# A nanobody against the helical face of TfoX

This site on competence protein TfoX from Bacteroidota poses a mixed chemical problem. Its helices present a hydrophobic patch beside several glutamates and an arginine, so a binder has to cover nonpolar surface while accommodating charges of both signs.

The target sequence, possibly a single domain of the protein: MEELSKLPNIGKTLAEKLVLIGIENASQLRNTGTENVFIRLKTVDKDACINMLCAIEGAILGIRWHDLEKVRKEELKAFFRMTNIS

The starting binder, a 123-residue nanobody (VHH): QVQLQESGGGLVQAGGSLRLSCTASGRTEILIAMGWFRQAPGKEREFVATVRLLFGNTDYADSVKGRFTISRDNAKNTVYLQMNSLKPEDTAVYYCAAGKRYTSTRPEYYNYWGQGTQVTVSS

Predicted starting complex, target first:
Amino acid sequence: MEELSKLPNIGKTLAEKLVLIGIENASQLRNTGTENVFIRLKTVDKDACINMLCAIEGAILGIRWHDLEKVRKEELKAFFRMTNIS
Amino acid sequence: QVQLQESGGGLVQAGGSLRLSCTASGRTEILIAMGWFRQAPGKEREFVATVRLLFGNTDYADSVKGRFTISRDNAKNTVYLQMNSLKPEDTAVYYCAAGKRYTSTRPEYYNYWGQGTQVTVSS
């Protein structure tokens, strides 16, 4: 909770949503992995956006989401689009 | 914890076909992608093919496009690599890999690995 808010890109609102889905600390976040966290996040936040997805990845890596590798960012964009198929 | 078990390797003449299988067990619900890498003696491990388990989309190394097909059976937690028009250059140990990331070619992003199965293509 407070530990999550100390990670880059994760503010209080996102930290609270992560706790709601059972992610209470950085170790749990890393062990679950970005894509699986986002899948869970969408069950409680249907408005979860690409920026949240990138924020989670950056938090796991310990960097700002703007500093994500271009290849990885494109992978996450592709994943995001696939999660929104109706 | 995920475990991967490959099968289907062997000796085959050039131009022939083989089908590899890889079955995942354990906490398989966390897996996002499964795929195949290969390593010939004296060479680095190289990407062959991957399939994304939720969506079914695939990627292939250029050297195998049109000859190899990856497919999945999620009910059995199994992926297959159908290898057609085999060449002596395809001789390698083939490793199944699985990961928690939506990615294709970088082995460091695959979290779990099989023990490998030998494929030998003779002239």
């Amino acid at each position: 909770m407070e530990e999550l808010s100390k990670l880059p890109n994760i503010g209080k609102t996102l930290a609270e949503k992560l706790v709601l889905i059972g992610i209470e600390n950085a170790s749990q976040l890393r062990n679950t992995g970005t894509e699986n966290v986002f899948i869970r996040l969408k069950t409680v936040d249907k408005d979860a956006c690409i920026n949240m997805l990138c924020a989670i990845e950056g938090a796991i890596l310990g960097i700002r989401w703007h500093d994500l590798e271009k290849v990885r960012k494109e992978e996450l964009k592709a994943f995001f689009r696939m999660t929104n198929i109706s | 914890q995920v475990q991967l078990q490959e099968s289907g390797g062997g000796l085959v003449q050039a131009g022939g076909s083989l089908r590899l299988s890889c079955t995942a067990s354990g906490r398989t619900e966390i897996l996002i992608a499964m795929g195949w890498f290969r390593q010939a003696p004296g060479k680095e491990r190289e990407f062959v093919a991957t399939v994304r388990l939720l969506f079914g989309n695939t990627d292939y190394a250029d050297s195998v496009k049109g000859r190899f097909t990856i497919s999945r059976d999620n009910a059995k937690n199994t992926v297959y690599l159908q290898m057609n028009s085999l060449k002596p250059e395809d001789t390698a140990v083939y490793y199944c890999a699985a990961g928690k990331r939506y990615t294709s070619t970088r082995p460091e992003y695959y979290n779990y690995w099989g023990q490998g199965t030998q494929v030998t293509v003779s002239s």

Numbering runs sequentially along each chain and follows no antibody scheme. All structures and outcomes here are model predictions, and none has been checked by experiment.

At the start, binder I30 and I32 in CDR1 lie by target N36, and F55 in CDR2 rests on target F79, M82 and T83. In CDR3, Y102 lies across target E35, A78 and F79, while K100, R101, T103 and R106 make polar contacts. Every replacement is in the binder, and each variant is built on and compared with the current lead, initially the starting design.

## CDR1, CDR2 and the hydrophobic patch

The first variant combines A33->T in CDR1 with L54->I in CDR2, and is expected to enhance affinity greatly. Position 33 has no persistent target contact as either residue, and position 54 only grazes target I39 before and after. Both new side chains are beta-branched and might steady their loops, but the contacts do not explain the gain or show which replacement matters. This variant becomes the current lead.

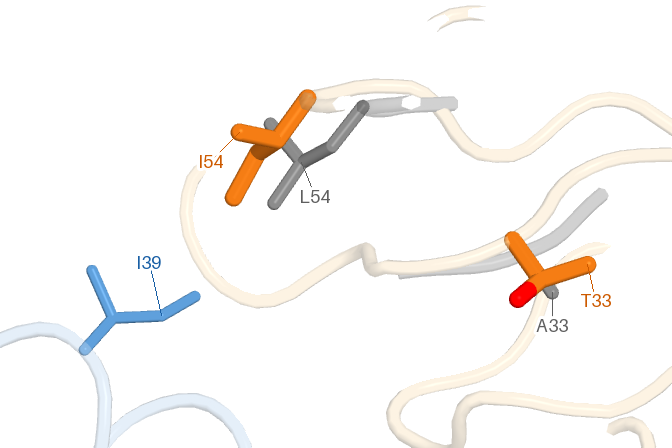
L54->I and A33->T near target I39, with old side chains in gray, new ones in orange and target residues in blue. Each close-up shows one of several predicted models, with close polar atoms joined by dashes; a bond that most other predictions lack is treated as absent in the text.

With N57->E in CDR2, the modelled interface deteriorates. The glutamate lies against target M82, as the asparagine does. Binder I54 settles onto target I39, but binder Y102 loses touch with M82. A carboxylate may be a poor neighbour for methionine on an already acidic face, and the lead keeps N57.

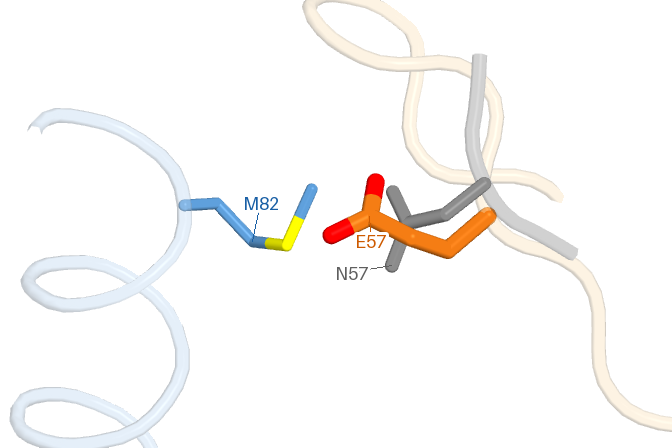
N57->E beside target M82.

Pairing I32->T in CDR1 with Y102->S in CDR3 is expected to reduce affinity sharply, and the binder can no longer be placed reliably. In the lead, I32 leans on target E35 and N36, while Y102 covers target E35, A78, F79 and M82 and hydrogen-bonds to E35 through its backbone. Smaller, polar side chains probably leave too much of this surface uncovered, though their shares cannot be separated.

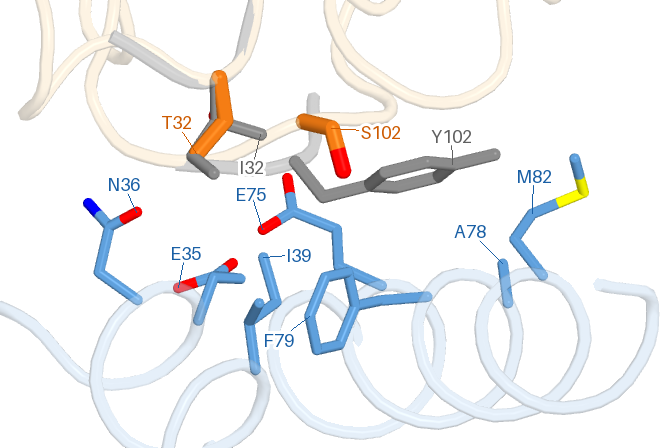
Y102->S and I32->T overlaid on the lead's pose, near target E35, N36, A78, F79 and M82.

Next come I32->M and N57->L, and the modelled interface deteriorates badly. M32 keeps the contacts with target E35 and N36 and also reaches F79, while L57 still touches target M82. Binder Y102 again loses M82, as it does with glutamate at 57, which hints that the asparagine helps preserve this arrangement. Additional nonpolar contact does not by itself make a better fit.

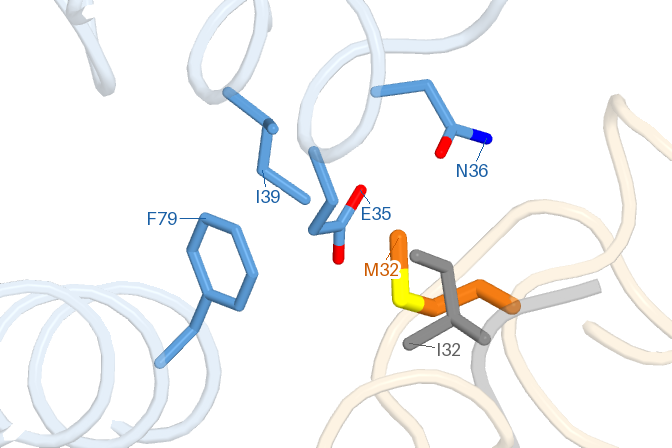
I32->M among target E35, N36, I39 and F79.

## CDR3 and the charged surface

A variant carrying I30->K in CDR1 and R101->N in CDR3 is expected to reduce affinity greatly. No dependable binding mode emerges. The lead's I30 makes a backbone hydrogen bond to target N36, and R101 forms a salt bridge with target E75 while lying against target R72 despite their like charges. Asparagine has neither arginine's reach nor its charge, a plausible cause, although the lysine may contribute.

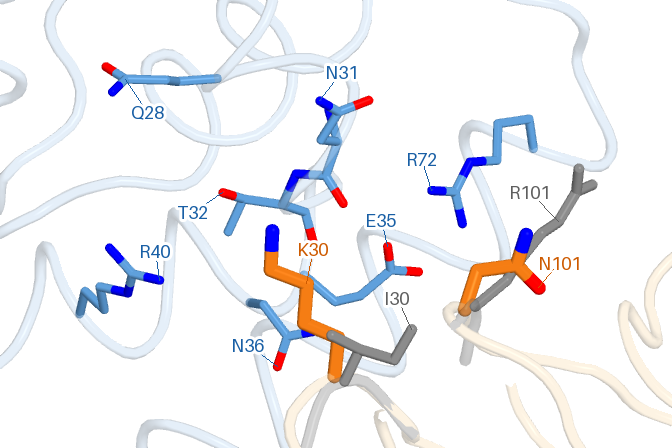
R101->N and I30->K overlaid on the lead's pose, near target N31, T32, E35, N36 and R72.

When Y102->P joins Y109->N, both in CDR3, the modelled interface deteriorates severely and the binder's position becomes uncertain. Y109 only brushes target E69, V71 and E75 in the lead, so suspicion falls mainly on position 102. Proline removes the aromatic ring, restricts the loop and lacks the backbone NH that could donate a hydrogen bond to target E35.

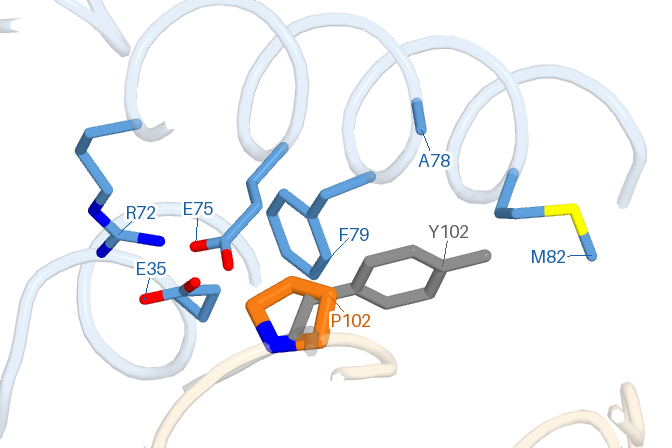
Y102->P overlaid on the lead's pose, with target E35, A78, F79 and M82.

The reversion I54->L together with R101->A is expected to reduce affinity substantially, leaving no well-defined complex. Position 54 has only a glancing contact with target I39, and the starting design docks with leucine there. The likelier cause is therefore the alanine, which can neither pair with target E75 nor stretch along target R72.

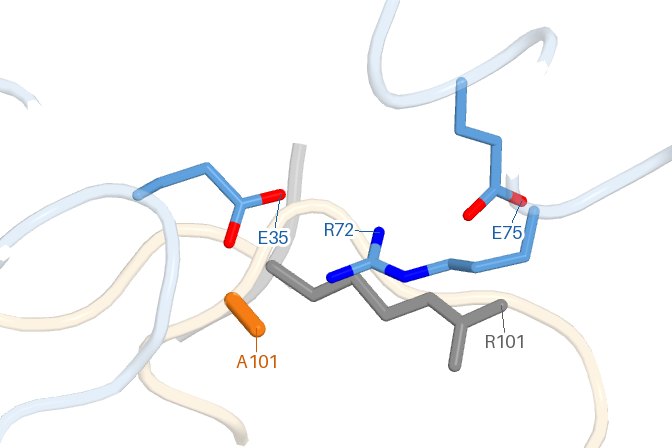
R101->A near target E35, R72 and E75.

With T33->S and Y102->F, the modelled interface deteriorates markedly. Position 33 remains without a lasting target contact, and F102 reproduces the tyrosine's packing and its backbone hydrogen bond to target E35. The contacts leave this loss unexplained: the missing tyrosine hydroxyl, the missing threonine methyl or both could matter. The lead is still the A33->T, L54->I design.

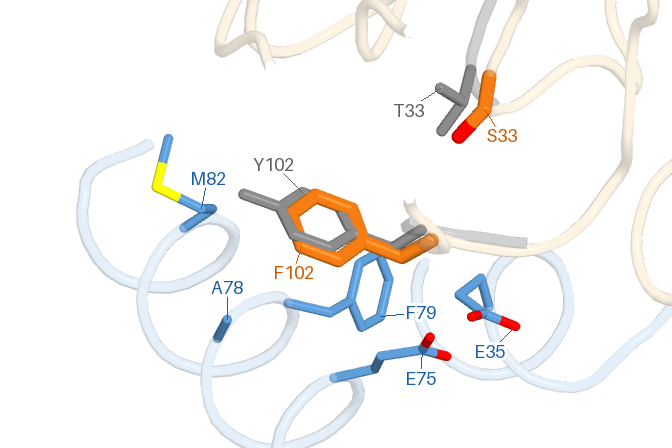
Y102->F and T33->S, with target E35, E75, A78, F79 and M82.

## The flanks of the interface

On its own, I30->L in CDR1 is expected to enhance affinity. The backbone hydrogen bond to target N36 survives, and the side chain now nestles against target T32 and N36. Leucine branches farther from the backbone than isoleucine, which presumably lets the same nonpolar bulk reach the helix. The replacement is carried forward into the current lead.

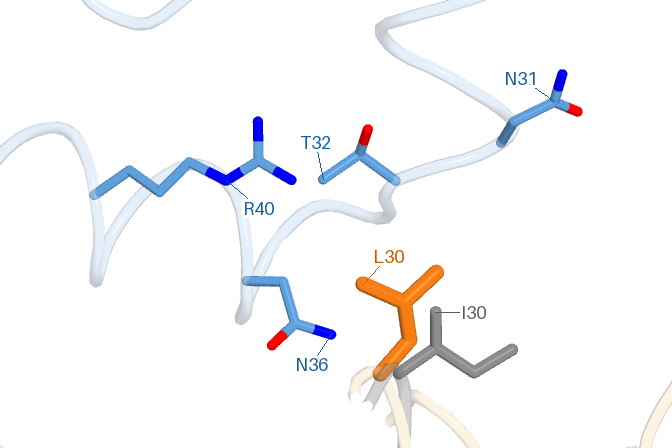
I30->L beside target N31, T32, N36 and R40.

Combining I54->L with F55->A in CDR2 makes the modelled interface deteriorate greatly. L54 does rest on target I39, but position 55, which spans target F79, M82 and T83 as phenylalanine, retains only M82 as alanine. Binder N57 also loses M82. Stripping the ring from the hydrophobic patch is the likely cost, with a possible contribution from the reversion at 54.

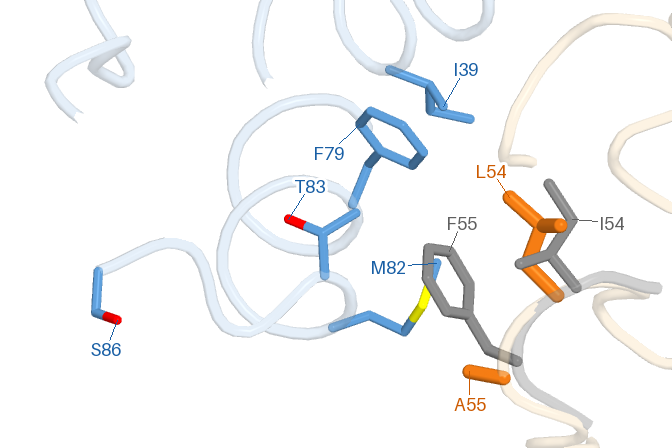
F55->A and I54->L, with target I39, F79, M82 and T83.

E29->P in CDR1 with Y102->N is expected to reduce affinity steeply, and the model finds no convincing placement. The lead's E29 scarcely reaches target N36, so little direct contact is at stake there, though proline could distort the loop. A short, polar asparagine is probably a poor substitute for the ring over target A78, F79 and M82.

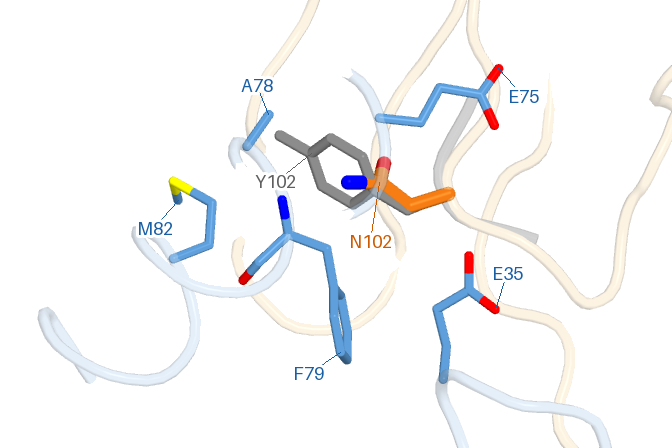
Y102->N overlaid on the lead's pose, near target E35, A78, F79 and M82.

With F55->W in CDR2 and Y109->Q in CDR3, the modelled interface improves. Tryptophan gives up target T83 but stays on F79 and M82, and its indole NH supplies a hydrogen bond to the M82 backbone that phenylalanine cannot make. Position 109, whose tyrosine rests on target V71 in the lead, now just skims target R72 and E75.

Other contacts shift too. Binder R101 trades its salt bridge with target E75 for one with target E57 and packs against target E35, binder R106 gains a bridge to target E69, and binder N57 leaves M82. Either the new hydrogen bond or the rearranged CDR3 could explain the gain, and both replacements enter the current lead.

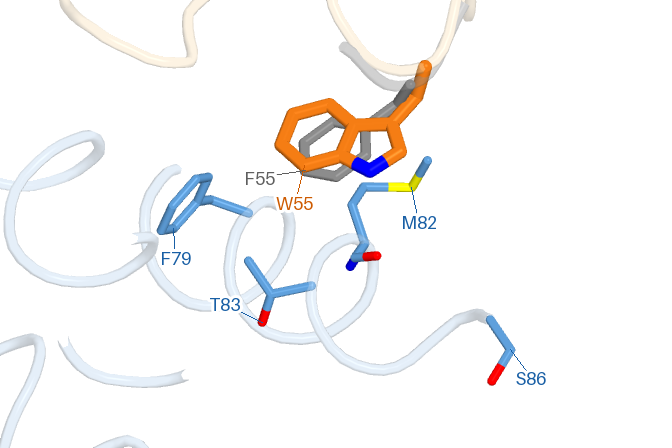
F55->W beside target F79, M82, T83 and S86.

## The central contacts and the acidic edge

Introducing I32->R in CDR1 and R106->Y in CDR3 is expected to reduce affinity heavily, with no reliable docking arrangement left. In the lead, R106 bridges to target E69 and E75 and lies on V71, and a neutral tyrosine cannot replace those ion pairs. Arginine at 32 may also be too long for the place isoleucine occupies against target E35 and N36.

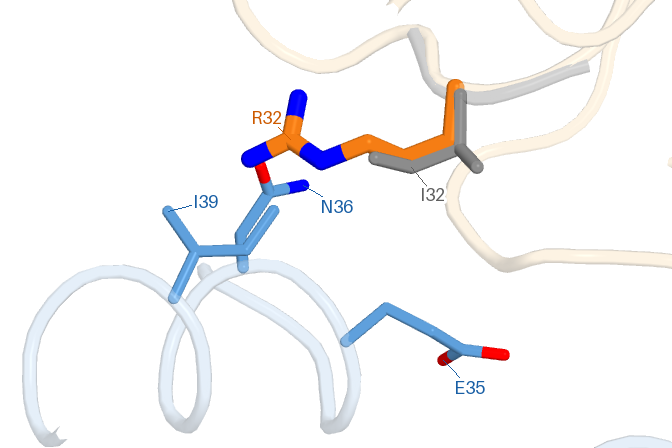
I32->R overlaid on the lead's pose, near target E35, N36 and I39.

The modelled interface deteriorates drastically with W55->V and Y102->V, and the binder has no settled position. Both of the lead's rings on target F79 and M82 are gone, as is the indole that bonds to the M82 backbone. Valine is hydrophobic but probably too short to cover this patch.

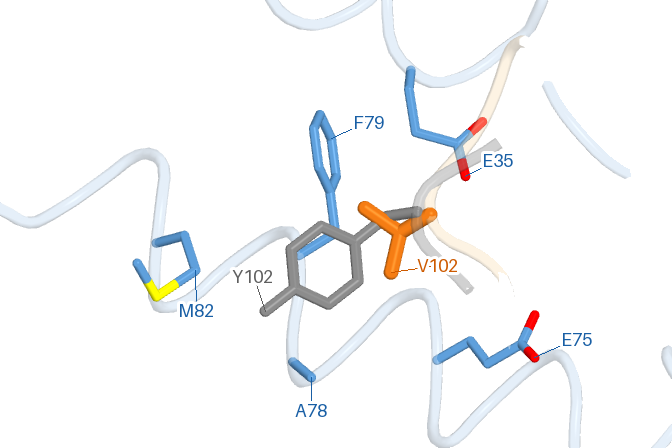
Y102->V overlaid on the lead's pose, with target E35, A78, F79 and M82.

Y102->R alone is expected to reduce affinity greatly, and it too yields no trustworthy complex. This variant isolates the importance of position 102. Although target E35 and E75 are nearby, a flexible, charged chain apparently cannot stand in for a ring lying over target A78, F79 and M82.

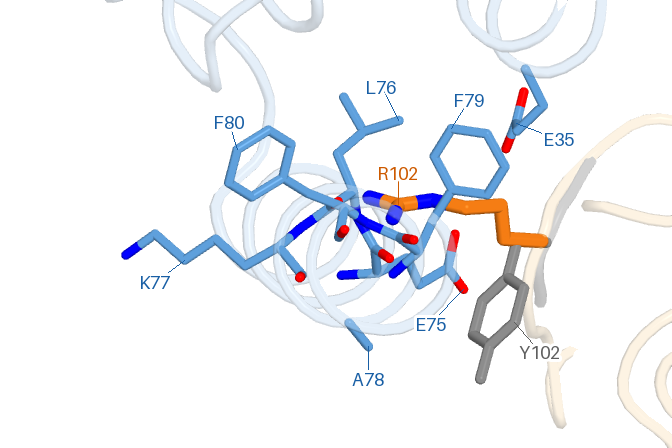
Y102->R overlaid on the lead's pose, near target E35, E75, A78 and F79.

With the adjacent CDR3 replacements Y102->T and T103->Y, the modelled interface deteriorates sharply and the binding mode is unresolved. The lead uses Y102 to cover the patch and T103 to hydrogen-bond to target E75. Swapping them preserves the loop's composition but probably puts each side chain where it cannot do the other's job.

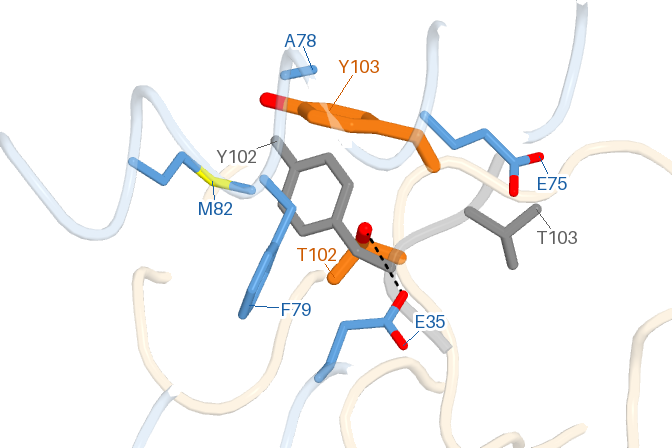
Y102->T and T103->Y, with target E35, E75, A78, F79 and M82.

A variant with Y102->W and R106->E is expected to reduce affinity by a wide margin. W102 keeps the tyrosine's contacts and adds target E75, whereas E106 loses the arginine's hold on target E69, E75 and V71. Binder R101 switches from target E57 back to E75 and leaves E35, and binder W55 gains target I39. Reversing the charge beside target glutamates is the likeliest cause, so tryptophan at 102 cannot be judged separately.

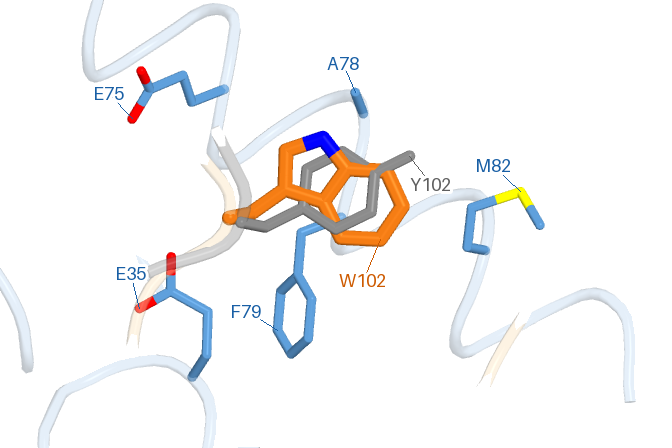
Y102->W among target E35, E75, A78, F79 and M82.

## The whole interface

The best design overall carries I30->L, A33->T, L54->I, F55->W and Y109->Q. Its interface is modelled with confidence, and its predicted affinity is far higher than that of the starting nanobody.

Its sequence: QVQLQESGGGLVQAGGSLRLSCTASGRTELLITMGWFRQAPGKEREFVATVRLIWGNTDYADSVKGRFTISRDNAKNTVYLQMNSLKPEDTAVYYCAAGKRYTSTRPEQYNYWGQGTQVTVSS

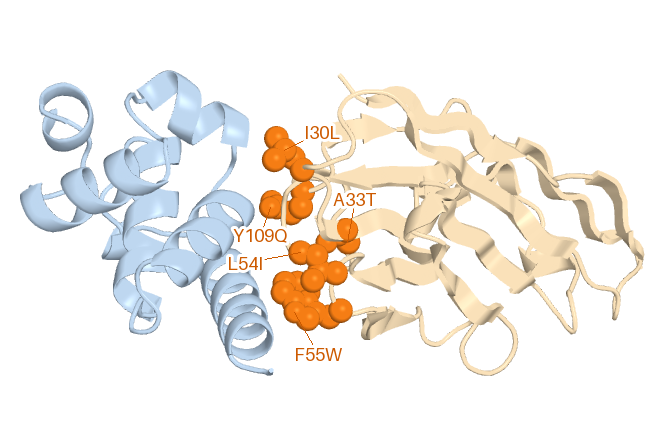
The final complex, with the target in pale blue, the binder in pale orange and side chains that differ from the start as orange spheres.

## What TfoX wants from a binder

The predictions favor aromatic cover for the hydrophobic patch. Binder Y102 lies over target E35, A78, F79 and M82, and W55 adds a second ring with a hydrogen bond to the M82 backbone. In CDR1 they favor medium-sized aliphatic residues, L30 and I32, against target N36. Binder T33 and I54 belong to the largest predicted gain despite having little direct contact, and Q109 is supported only in combination with W55.

Around the patch, the models favor positive charge and hydrogen bonding: binder R101 pairs with target E57, R106 with E69 and E75, T103 bonds to E75, and K100 to the backbone of target N31. They disfavor a glutamate at binder position 57, small residues at 55 and the loss of either arginine, although the evidence at 55, 101 and 106 comes from paired replacements. Above all, they favor keeping Y102, since every variant that replaces it, even with another aromatic residue, is predicted to bind far more weakly.